The antibody fragment studied here covers a surface of short helices and loops on a DUF3775 domain-containing protein from Tateyamaria. That surface mixes aromatic rings with charged side chains, many of them acidic. All structures and verdicts on binding are computed, and none has been checked by experiment.

Target sequence: MELEIDRGILAQVVLMGRELDRAEPELRPVIERLGRDEQAELVAIMWIGRGAFDASDWAEARATAEAEATTPCADYVLGTPHFTDHIESGLDALGISIRDDEEALLR

Starting antibody: VH: EVQLQESGPSLVKPSQTLSLTCSVTGDSISSNIWSWIRKFPGNKLEYMGYISRRGGASYHPSLKSRISITRDTSKNQHYLQLSSVTTEDTATYYCANVNLQYWGEGTLVTVSA VL: DIVLTQSPATLSVTPGDSVSLSCRASQSVSSIVHWYQQKSHESPRLLIKYSSKLVSGIPSRFSGSGSGTDFTLSINSVETEDFGMYFCQQAYFQPVTFGGGTKLEIK

Computed backbone of the complex, before any changes:
Amino acid sequence: MELEIDRGILAQVVLMGRELDRAEPELRPVIERLGRDEQAELVAIMWIGRGAFDASDWAEARATAEAEATTPCADYVLGTPHFTDHIESGLDALGISIRDDEEALLR
Amino acid sequence: EVQLQESGPSLVKPSQTLSLTCSVTGDSISSNIWSWIRKFPGNKLEYMGYISRRGGASYHPSLKSRISITRDTSKNQHYLQLSSVTTEDTATYYCANVNLQYWGEGTLVTVSA
Amino acid sequence: DIVLTQSPATLSVTPGDSVSLSCRASQSVSSIVHWYQQKSHESPRLLIKYSSKLVSGIPSRFSGSGSGTDFTLSINSVETEDFGMYFCQQAYFQPVTFGGGTKLEIK
Repeated sequence: MELEIDRGILAQVVLMGRELDRAEPELRPVIERLGRDEQAELVAIMWIGRGAFDASDWAEARATAEAEATTPCADYVLGTPHFTDHIESGLDALGISIRDDEEALLR
Repeated sequence: EVQLQESGPSLVKPSQTLSLTCSVTGDSISSNIWSWIRKFPGNKLEYMGYISRRGGASYHPSLKSRISITRDTSKNQHYLQLSSVTTEDTATYYCANVNLQYWGEGTLVTVSA
Repeated sequence: DIVLTQSPATLSVTPGDSVSLSCRASQSVSSIVHWYQQKSHESPRLLIKYSSKLVSGIPSRFSGSGSGTDFTLSINSVETEDFGMYFCQQAYFQPVTFGGGTKLEIK
């Protein structure tokens, strides 16, 4: 499965999000700089991991996230409890690994 | 096939802690997100909270001072504890998966002196 | 918390009638509204997910529509097994919230 959003960005969001109280000033711009289609994918991945959508409904989740124009993506994602767990769970459900990207960032 | 079953006491005295177990079969509890919901007399449903795949819990704000959701992956069970109960906590308690597709049968808990 | 207001509270009909049940959210919840049926002494049963997607195994006389704040569950030609409680639920914002229910009963 191919995404518009870069796997390195997903790894960055997950790793920095685990230390959000320290990392938010650096993480928020990363999300805000994403294009609209990339932000929609980030939200859809989080929704699948949170159980708002089944993974088999990826196309519907992505389309719903693209149609939602009134909630700033960074505010929504960073304000969601356990959003890093949800992103990881969503990626796992979609069969997408970011392990190599996470390891690269931890060096 | 995923199946859920609640268990615990059906009668709890005011000021005590309500403790319930959800036993899961057909899936590993560490590979999913699990929820507790209660239904009050009069048919009002309340989503109480969930436990994430990594073991972090999120709670309804009105309950967060007295609720705990935990799990034991070796027993494939997750647990609800609700402290300092009153008669207003009388309800049927359900466990469910995160998208509320699979529900337990529910267990009525009465809080009475 | 997002308040979901269901109307009417009670709907009395004869089998064969077609009905619509309303659910209104206190603010936009996108299309992330689900509908449940609960008969006496049973656990809730999911009927419709994401406002309009019929769950596998649910009769096609059930349908859903709406986005944003206004949502509708429709039953075309009510059957005797359809009597019971109906709840809407939003999963866009945390905490997840339910409507107060509509009781569908025989006239």

Numbering runs sequentially along each chain. Antibody residues are marked heavy or light, and their contact partners belong to the target. Each design is compared with the baseline, the best design so far.

## Design 1: light 32 and 92

Light Ile32 rests on target Trp47 and Phe53. Light Tyr92 lies against Trp47, Glu68 and Tyr76 and makes a backbone hydrogen bond to Tyr76. What happens on swapping Ile32 to Lys and Tyr92 to Asp?

The pair is predicted to be strongly deleterious, and no reliable pose emerges. Charges probably make poor partners for these aromatic rings.

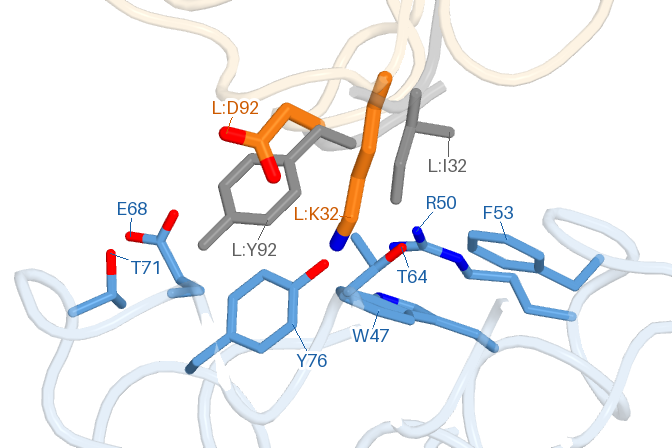
Light Ile32 to Lys and Tyr92 to Asp near target Trp47, Phe53 and Tyr76, with old side chains gray, new ones orange and the target blue. In every panel, a dashed line is a polar contact in that particular model; the description keeps to bonds found in a majority of the models.

## Design 2: heavy 53, 57 and 99

Heavy Arg53 touches target Ser89, the heavy Ala57 backbone hydrogen-bonds to His82, and heavy Asn99 hydrogen-bonds to Asp54. What follows from Arg53 to Ala, Ala57 to Thr and Asn99 to Thr?

The set is predicted to be neutral, so the baseline stays. Thr99 settles against target Gly51, while Ala53 and Thr57 find no lasting partner. The lost contacts seem dispensable, or are offset by gains elsewhere.

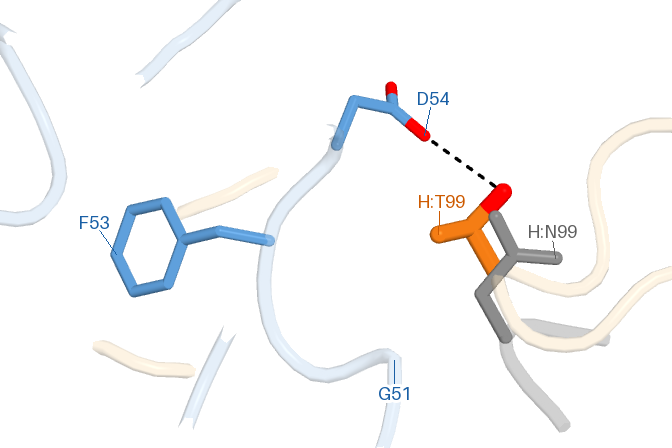
Heavy Asn99 to Thr near target Gly51, Phe53 and Asp54.

## Design 3: heavy 53, light 50 and 92

Light Tyr50 lies on target Phe53, Asp57 and Glu60, hydrogen-bonding to Asp57 and the Asp54 backbone. How does Tyr50 to Asp fare alongside heavy Arg53 to Asn at target Ser89 and light Tyr92 to Trp at Trp47 and Tyr76?

This design is far less likely to bind, by the model, and cannot be placed with confidence. The new Asp may be repelled by its acidic neighbours, though the other swaps could contribute.

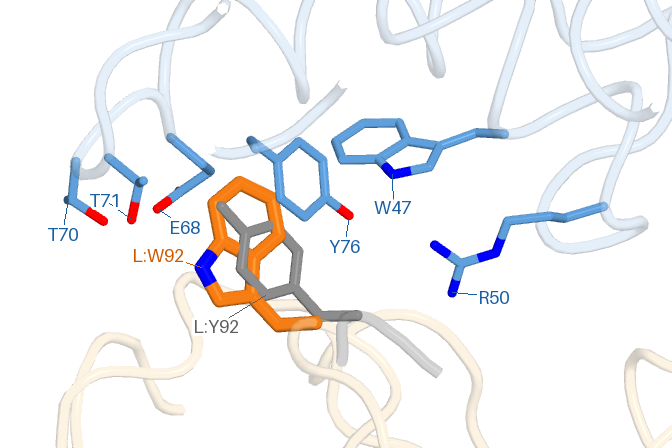
Light Tyr92 to Trp near target Trp47, Glu68 and Tyr76.

## Design 4: heavy 52 and 98, light 53

Heavy Ser52 hydrogen-bonds to target Asp85, heavy Val98 touches Arg50 and Gly51, and light Lys53 forms a salt bridge with Asp57. What do Ser52 to Thr, Val98 to Lys and Lys53 to Ser do?

They are expected to reduce affinity. Thr52 meets target His82, Lys98 keeps only Gly51, and Ser53 hydrogen-bonds to Glu60. Losing the salt bridge, or bringing a positive charge near target Arg50, may be costly.

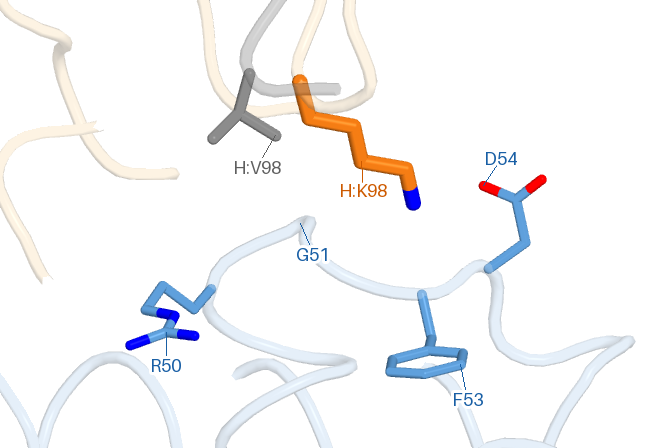
Heavy Val98 to Lys near target Arg50 and Gly51.

## Design 5: heavy 33, light 92

Heavy Ile33 leans on target Arg50, and light Tyr92 on Trp47, Glu68 and Tyr76. What is the effect of Ile33 to Val with Tyr92 to Ile?

Binding is predicted to be much worse, with no dependable pose. Both replacements are hydrophobic but smaller, so they may leave gaps.

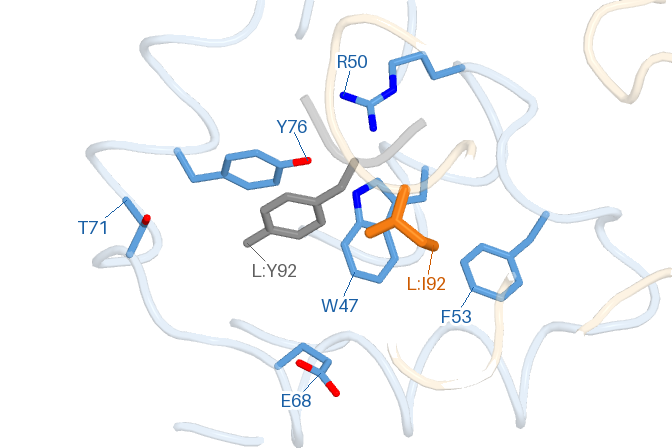
Light Tyr92 to Ile near target Trp47, Glu68 and Tyr76.

## Design 6: heavy 50, light 30

Heavy Tyr50 sits against target His82 and His86, hydrogen-bonding to His86 and the Pro81 backbone. Light Ser30 grazes Thr64 and Glu68. How do Tyr50 to Lys and Ser30 to Gly turn out?

They are predicted to impair binding severely, leaving the pose uncertain. Lysine may sit badly near target Arg50 and the histidines, and glycine may loosen its loop.

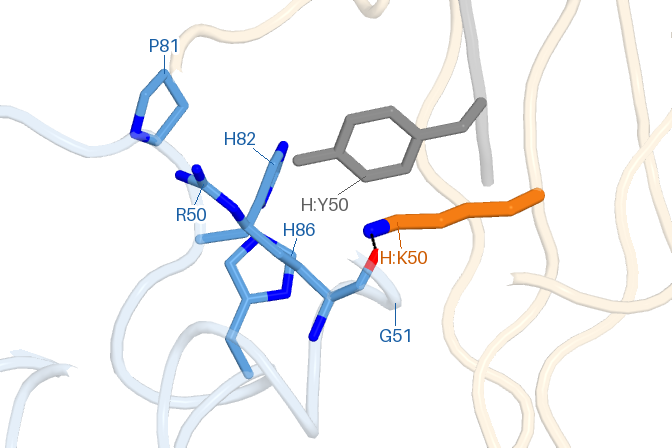
Heavy Tyr50 to Lys near target Arg50, His82 and His86.

## Design 7: light 30 and 50

Light Ser30 brushes target Thr64 and Glu68, while light Tyr50 contacts Phe53, Asp54, Asp57 and Glu60. What about Ser30 to Asn with Tyr50 to Phe?

A large drop in affinity is expected, and again no trustworthy pose appears. Phenylalanine puts a ring with no hydroxyl beside acidic groups, a plausible cost, but Asn30 may share the blame.

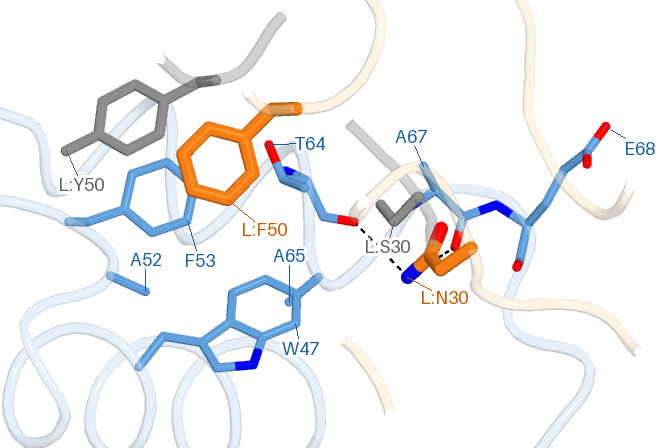
Light Tyr50 to Phe and Ser30 to Asn near target Phe53, Thr64 and Glu68.

## Design 8: heavy 50, light 94

Heavy Tyr50 engages target Pro81, His82 and His86, and light Gln94 also touches Pro81. Where do Tyr50 to Ser and Gln94 to Glu lead?

The pair is predicted to improve binding and becomes the baseline. Ser50 has no steady partner, but Glu94 lies against target Arg50 and hydrogen-bonds to His86. The small serine may make room for an acid that suits these neighbours.

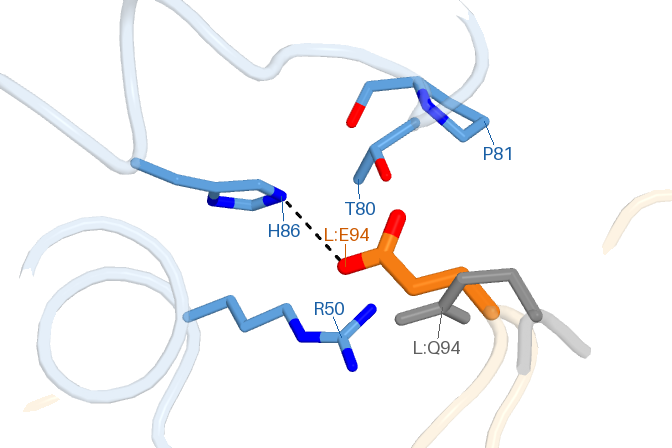
Light Gln94 to Glu near target Arg50, Pro81 and His86.

## Design 9: heavy 54, light 50

Heavy Arg54 forms salt bridges with target Glu88 and Asp92 but sits near the like-charged Arg18. Light Tyr50 touches Phe53 and hydrogen-bonds to Asp54 and Asp57. What comes of Arg54 to Ile and Tyr50 to Lys?

The predicted effect is neutral, and the baseline stands. Ile54 rests on target Ser89 and Asp92, while Lys50 retains only Phe53. Relief from repulsion and a positive charge near the acidic patch may balance the lost bonds.

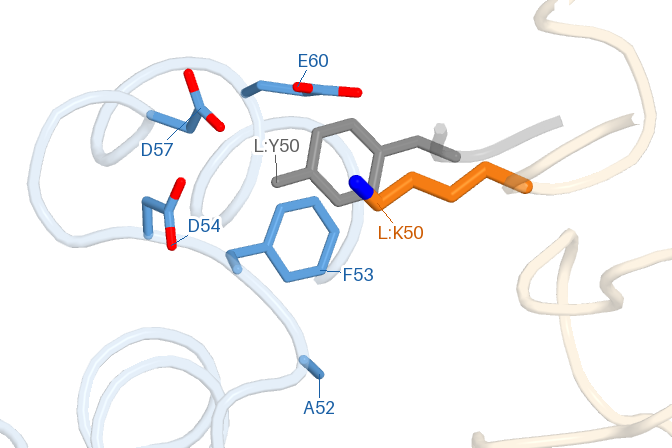
Light Tyr50 to Lys near target Phe53, Asp54 and Asp57.

## Design 10: light 31 and 92

Light Ser31 skims target Thr64. Light Tyr92 lies on Trp47 and Tyr76, with backbone hydrogen bonds to Arg50 and Tyr76. How do Ser31 to Tyr and Tyr92 to Lys compare?

This design is predicted to bind worse. Tyr31 rests on target Thr64, and Lys92 keeps the backbone bonds and Tyr76 but loses Trp47. That missing aromatic contact is a likely cause.

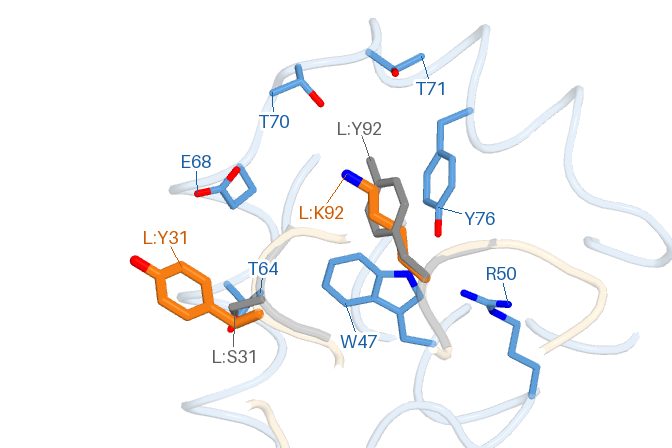
Light Ser31 to Tyr and Tyr92 to Lys near target Trp47, Thr64 and Tyr76.

## Design 11: heavy 33, light 32

Heavy Ile33 contacts target Arg50, and light Ile32 covers Trp47 and Phe53. What results from Ile33 to Ser and Ile32 to Asn?

By the model, binding becomes far less likely. Ser33 only grazes target Gly49, and Asn32 trades both rings for a hydrogen bond to the Ala52 backbone. Salt bridges from light Lys49 and Lys53 also vanish. Small polar groups apparently cannot replace this hydrophobic packing.

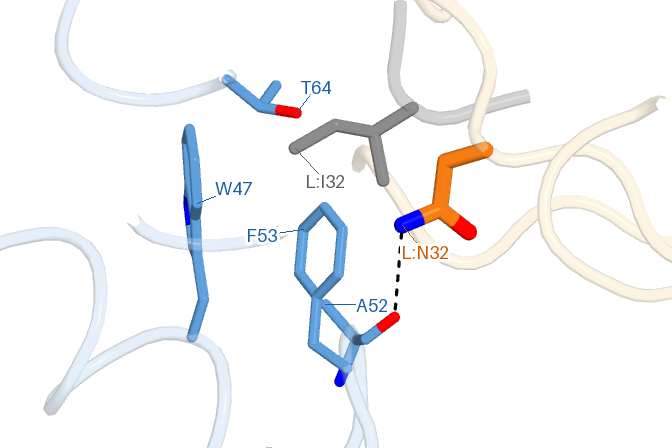
Light Ile32 to Asn near target Trp47, Ala52 and Phe53.

## Design 12: heavy 99, light 32 and 96

Heavy Asn99 hydrogen-bonds to target Asp54, light Ile32 touches Trp47 and Phe53, and light Val96 has no lasting contact. What do Asn99 to Thr, Ile32 to Leu and Val96 to Tyr bring?

They are expected to enhance affinity, and all enter the baseline. Thr99 meets target Gly51, Leu32 adds Ala52 to the rings, and Tyr96 hydrogen-bonds to Arg50. The pose shifts, bringing heavy Ile33, Ser50 and Ser52 onto target His82. Thr99 appeared earlier in a neutral design, so the light swaps may matter more, though neither is isolated.

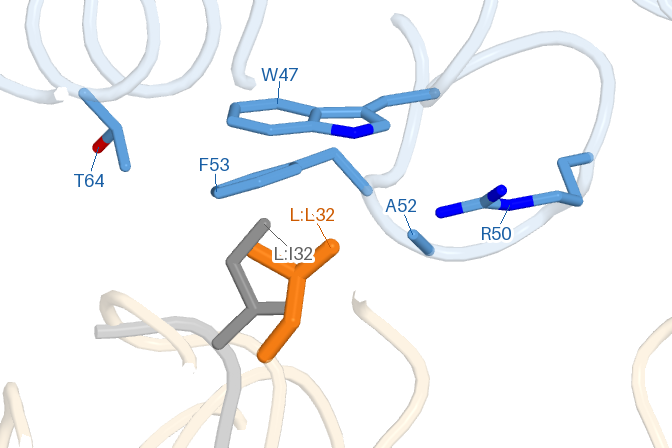
Light Ile32 to Leu near target Trp47, Ala52 and Phe53.

## Design 13: heavy 33, light 30

Heavy Ile33 now lies on target His82 and Asp85, while light Ser30 still skims Thr64 and Glu68. What happens with Ile33 to Leu and Ser30 to Leu?

The pair is predicted to be beneficial and is carried forward. Leu33 keeps the same partners, while Leu30 nestles against target Trp47, Thr64 and Glu68. Extra hydrophobic cover around Trp47 is a plausible explanation.

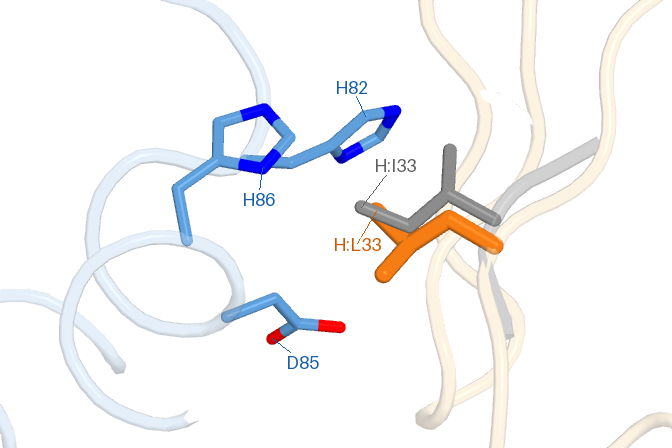
Heavy Ile33 to Leu near target His82, Asp85 and His86.

## Design 14: heavy 56, light 31 and 92

Heavy Gly56 brushes target His82, light Ser31 brushes Phe53 and Thr64, and light Tyr92 lies on Trp47 and Tyr76. How do Gly56 to Tyr, Ser31 to Asn and Tyr92 to Gly fare?

The combination is predicted to bind far worse. Tyr56 finds no steady partner, and Asn31 makes only glancing contacts. Gly92 keeps its backbone bonds but loses the ring packing, suggesting that those bonds alone are insufficient.

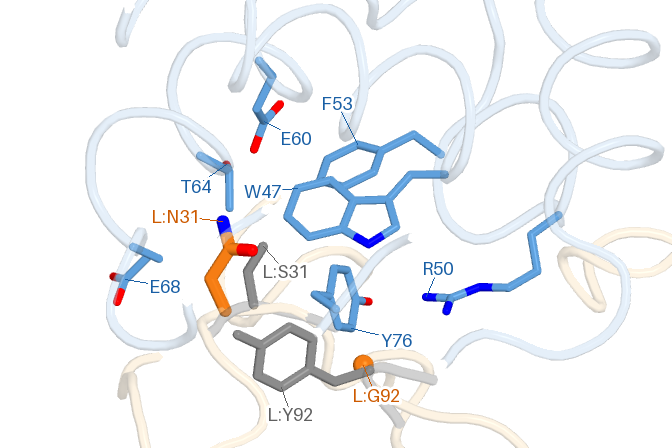
Light Tyr92 to Gly and Ser31 to Asn near target Trp47, Thr64 and Tyr76.

## Design 15: heavy 98, light 53

Heavy Val98 now touches target His86, and light Lys53 pairs with Asp57. What follows from Val98 to Ile and Lys53 to Arg?

These swaps are predicted to be strongly deleterious. Arg53 bridges target Asp57 and Glu60, but the pose shifts. Ile98 moves to Arg50 and Gly51, and heavy Leu33 and Ser50 leave His82. The larger side chains may pry that part of the interface apart.

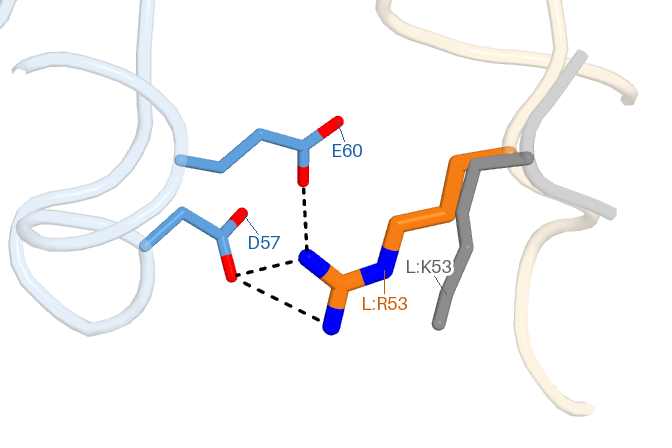
Light Lys53 to Arg near target Asp57 and Glu60, with the earlier binder overlaid on the new pose.

## What this target favors

Design 13 is the best overall, with a confidently modelled interface, and is predicted to bind far better than the start. It carries heavy Leu33, Ser50 and Thr99 with light Leu30, Leu32, Glu94 and Tyr96.

Its sequence: VH: EVQLQESGPSLVKPSQTLSLTCSVTGDSISSNLWSWIRKFPGNKLEYMGSISRRGGASYHPSLKSRISITRDTSKNQHYLQLSSVTTEDTATYYCANVTLQYWGEGTLVTVSA VL: DIVLTQSPATLSVTPGDSVSLSCRASQSVLSLVHWYQQKSHESPRLLIKYSSKLVSGIPSRFSGSGSGTDFTLSINSVETEDFGMYFCQQAYFEPYTFGGGTKLEIK

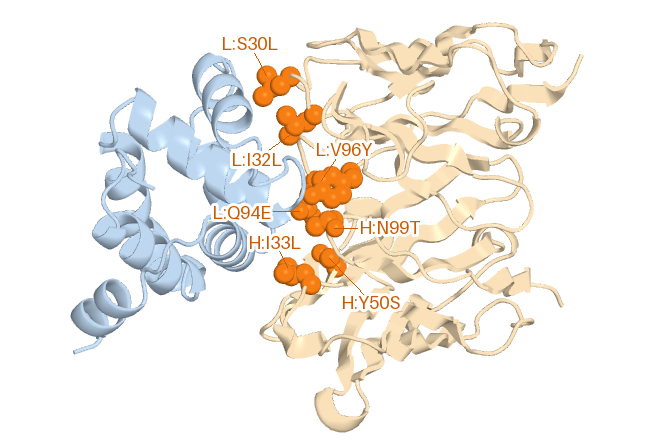
The final complex, with the target pale blue, the binder pale orange and the changed side chains as orange spheres.

Because swaps come in groups, single-position preferences are inferences. The predictions favor hydrophobic cover around target Trp47, Phe53 and Tyr76, supplied by light Leu30, Leu32 and Tyr92. Every design replacing Tyr92 fares worse.

At target Arg50, they favor a hydrogen-bonding ring at light 96. Around Pro81, His82 and His86, they favor light Glu94, a small serine at heavy 50, and hydrophobic heavy Leu33 and Val98. The acidic patch of target Asp54, Asp57 and Glu60 suits hydrogen-bond donors and positive charges, as in light Lys49, Tyr50 and Lys53. Heavy 53 and 54 appear more tolerant, although Arg53 ends up paired with target Asp85 and Glu88.

The predictions argue against polar or charged groups at light 32, an acid at light 50, a smaller residue at heavy 33 and a larger one at heavy 98. An added salt bridge does not appear to repay lost packing.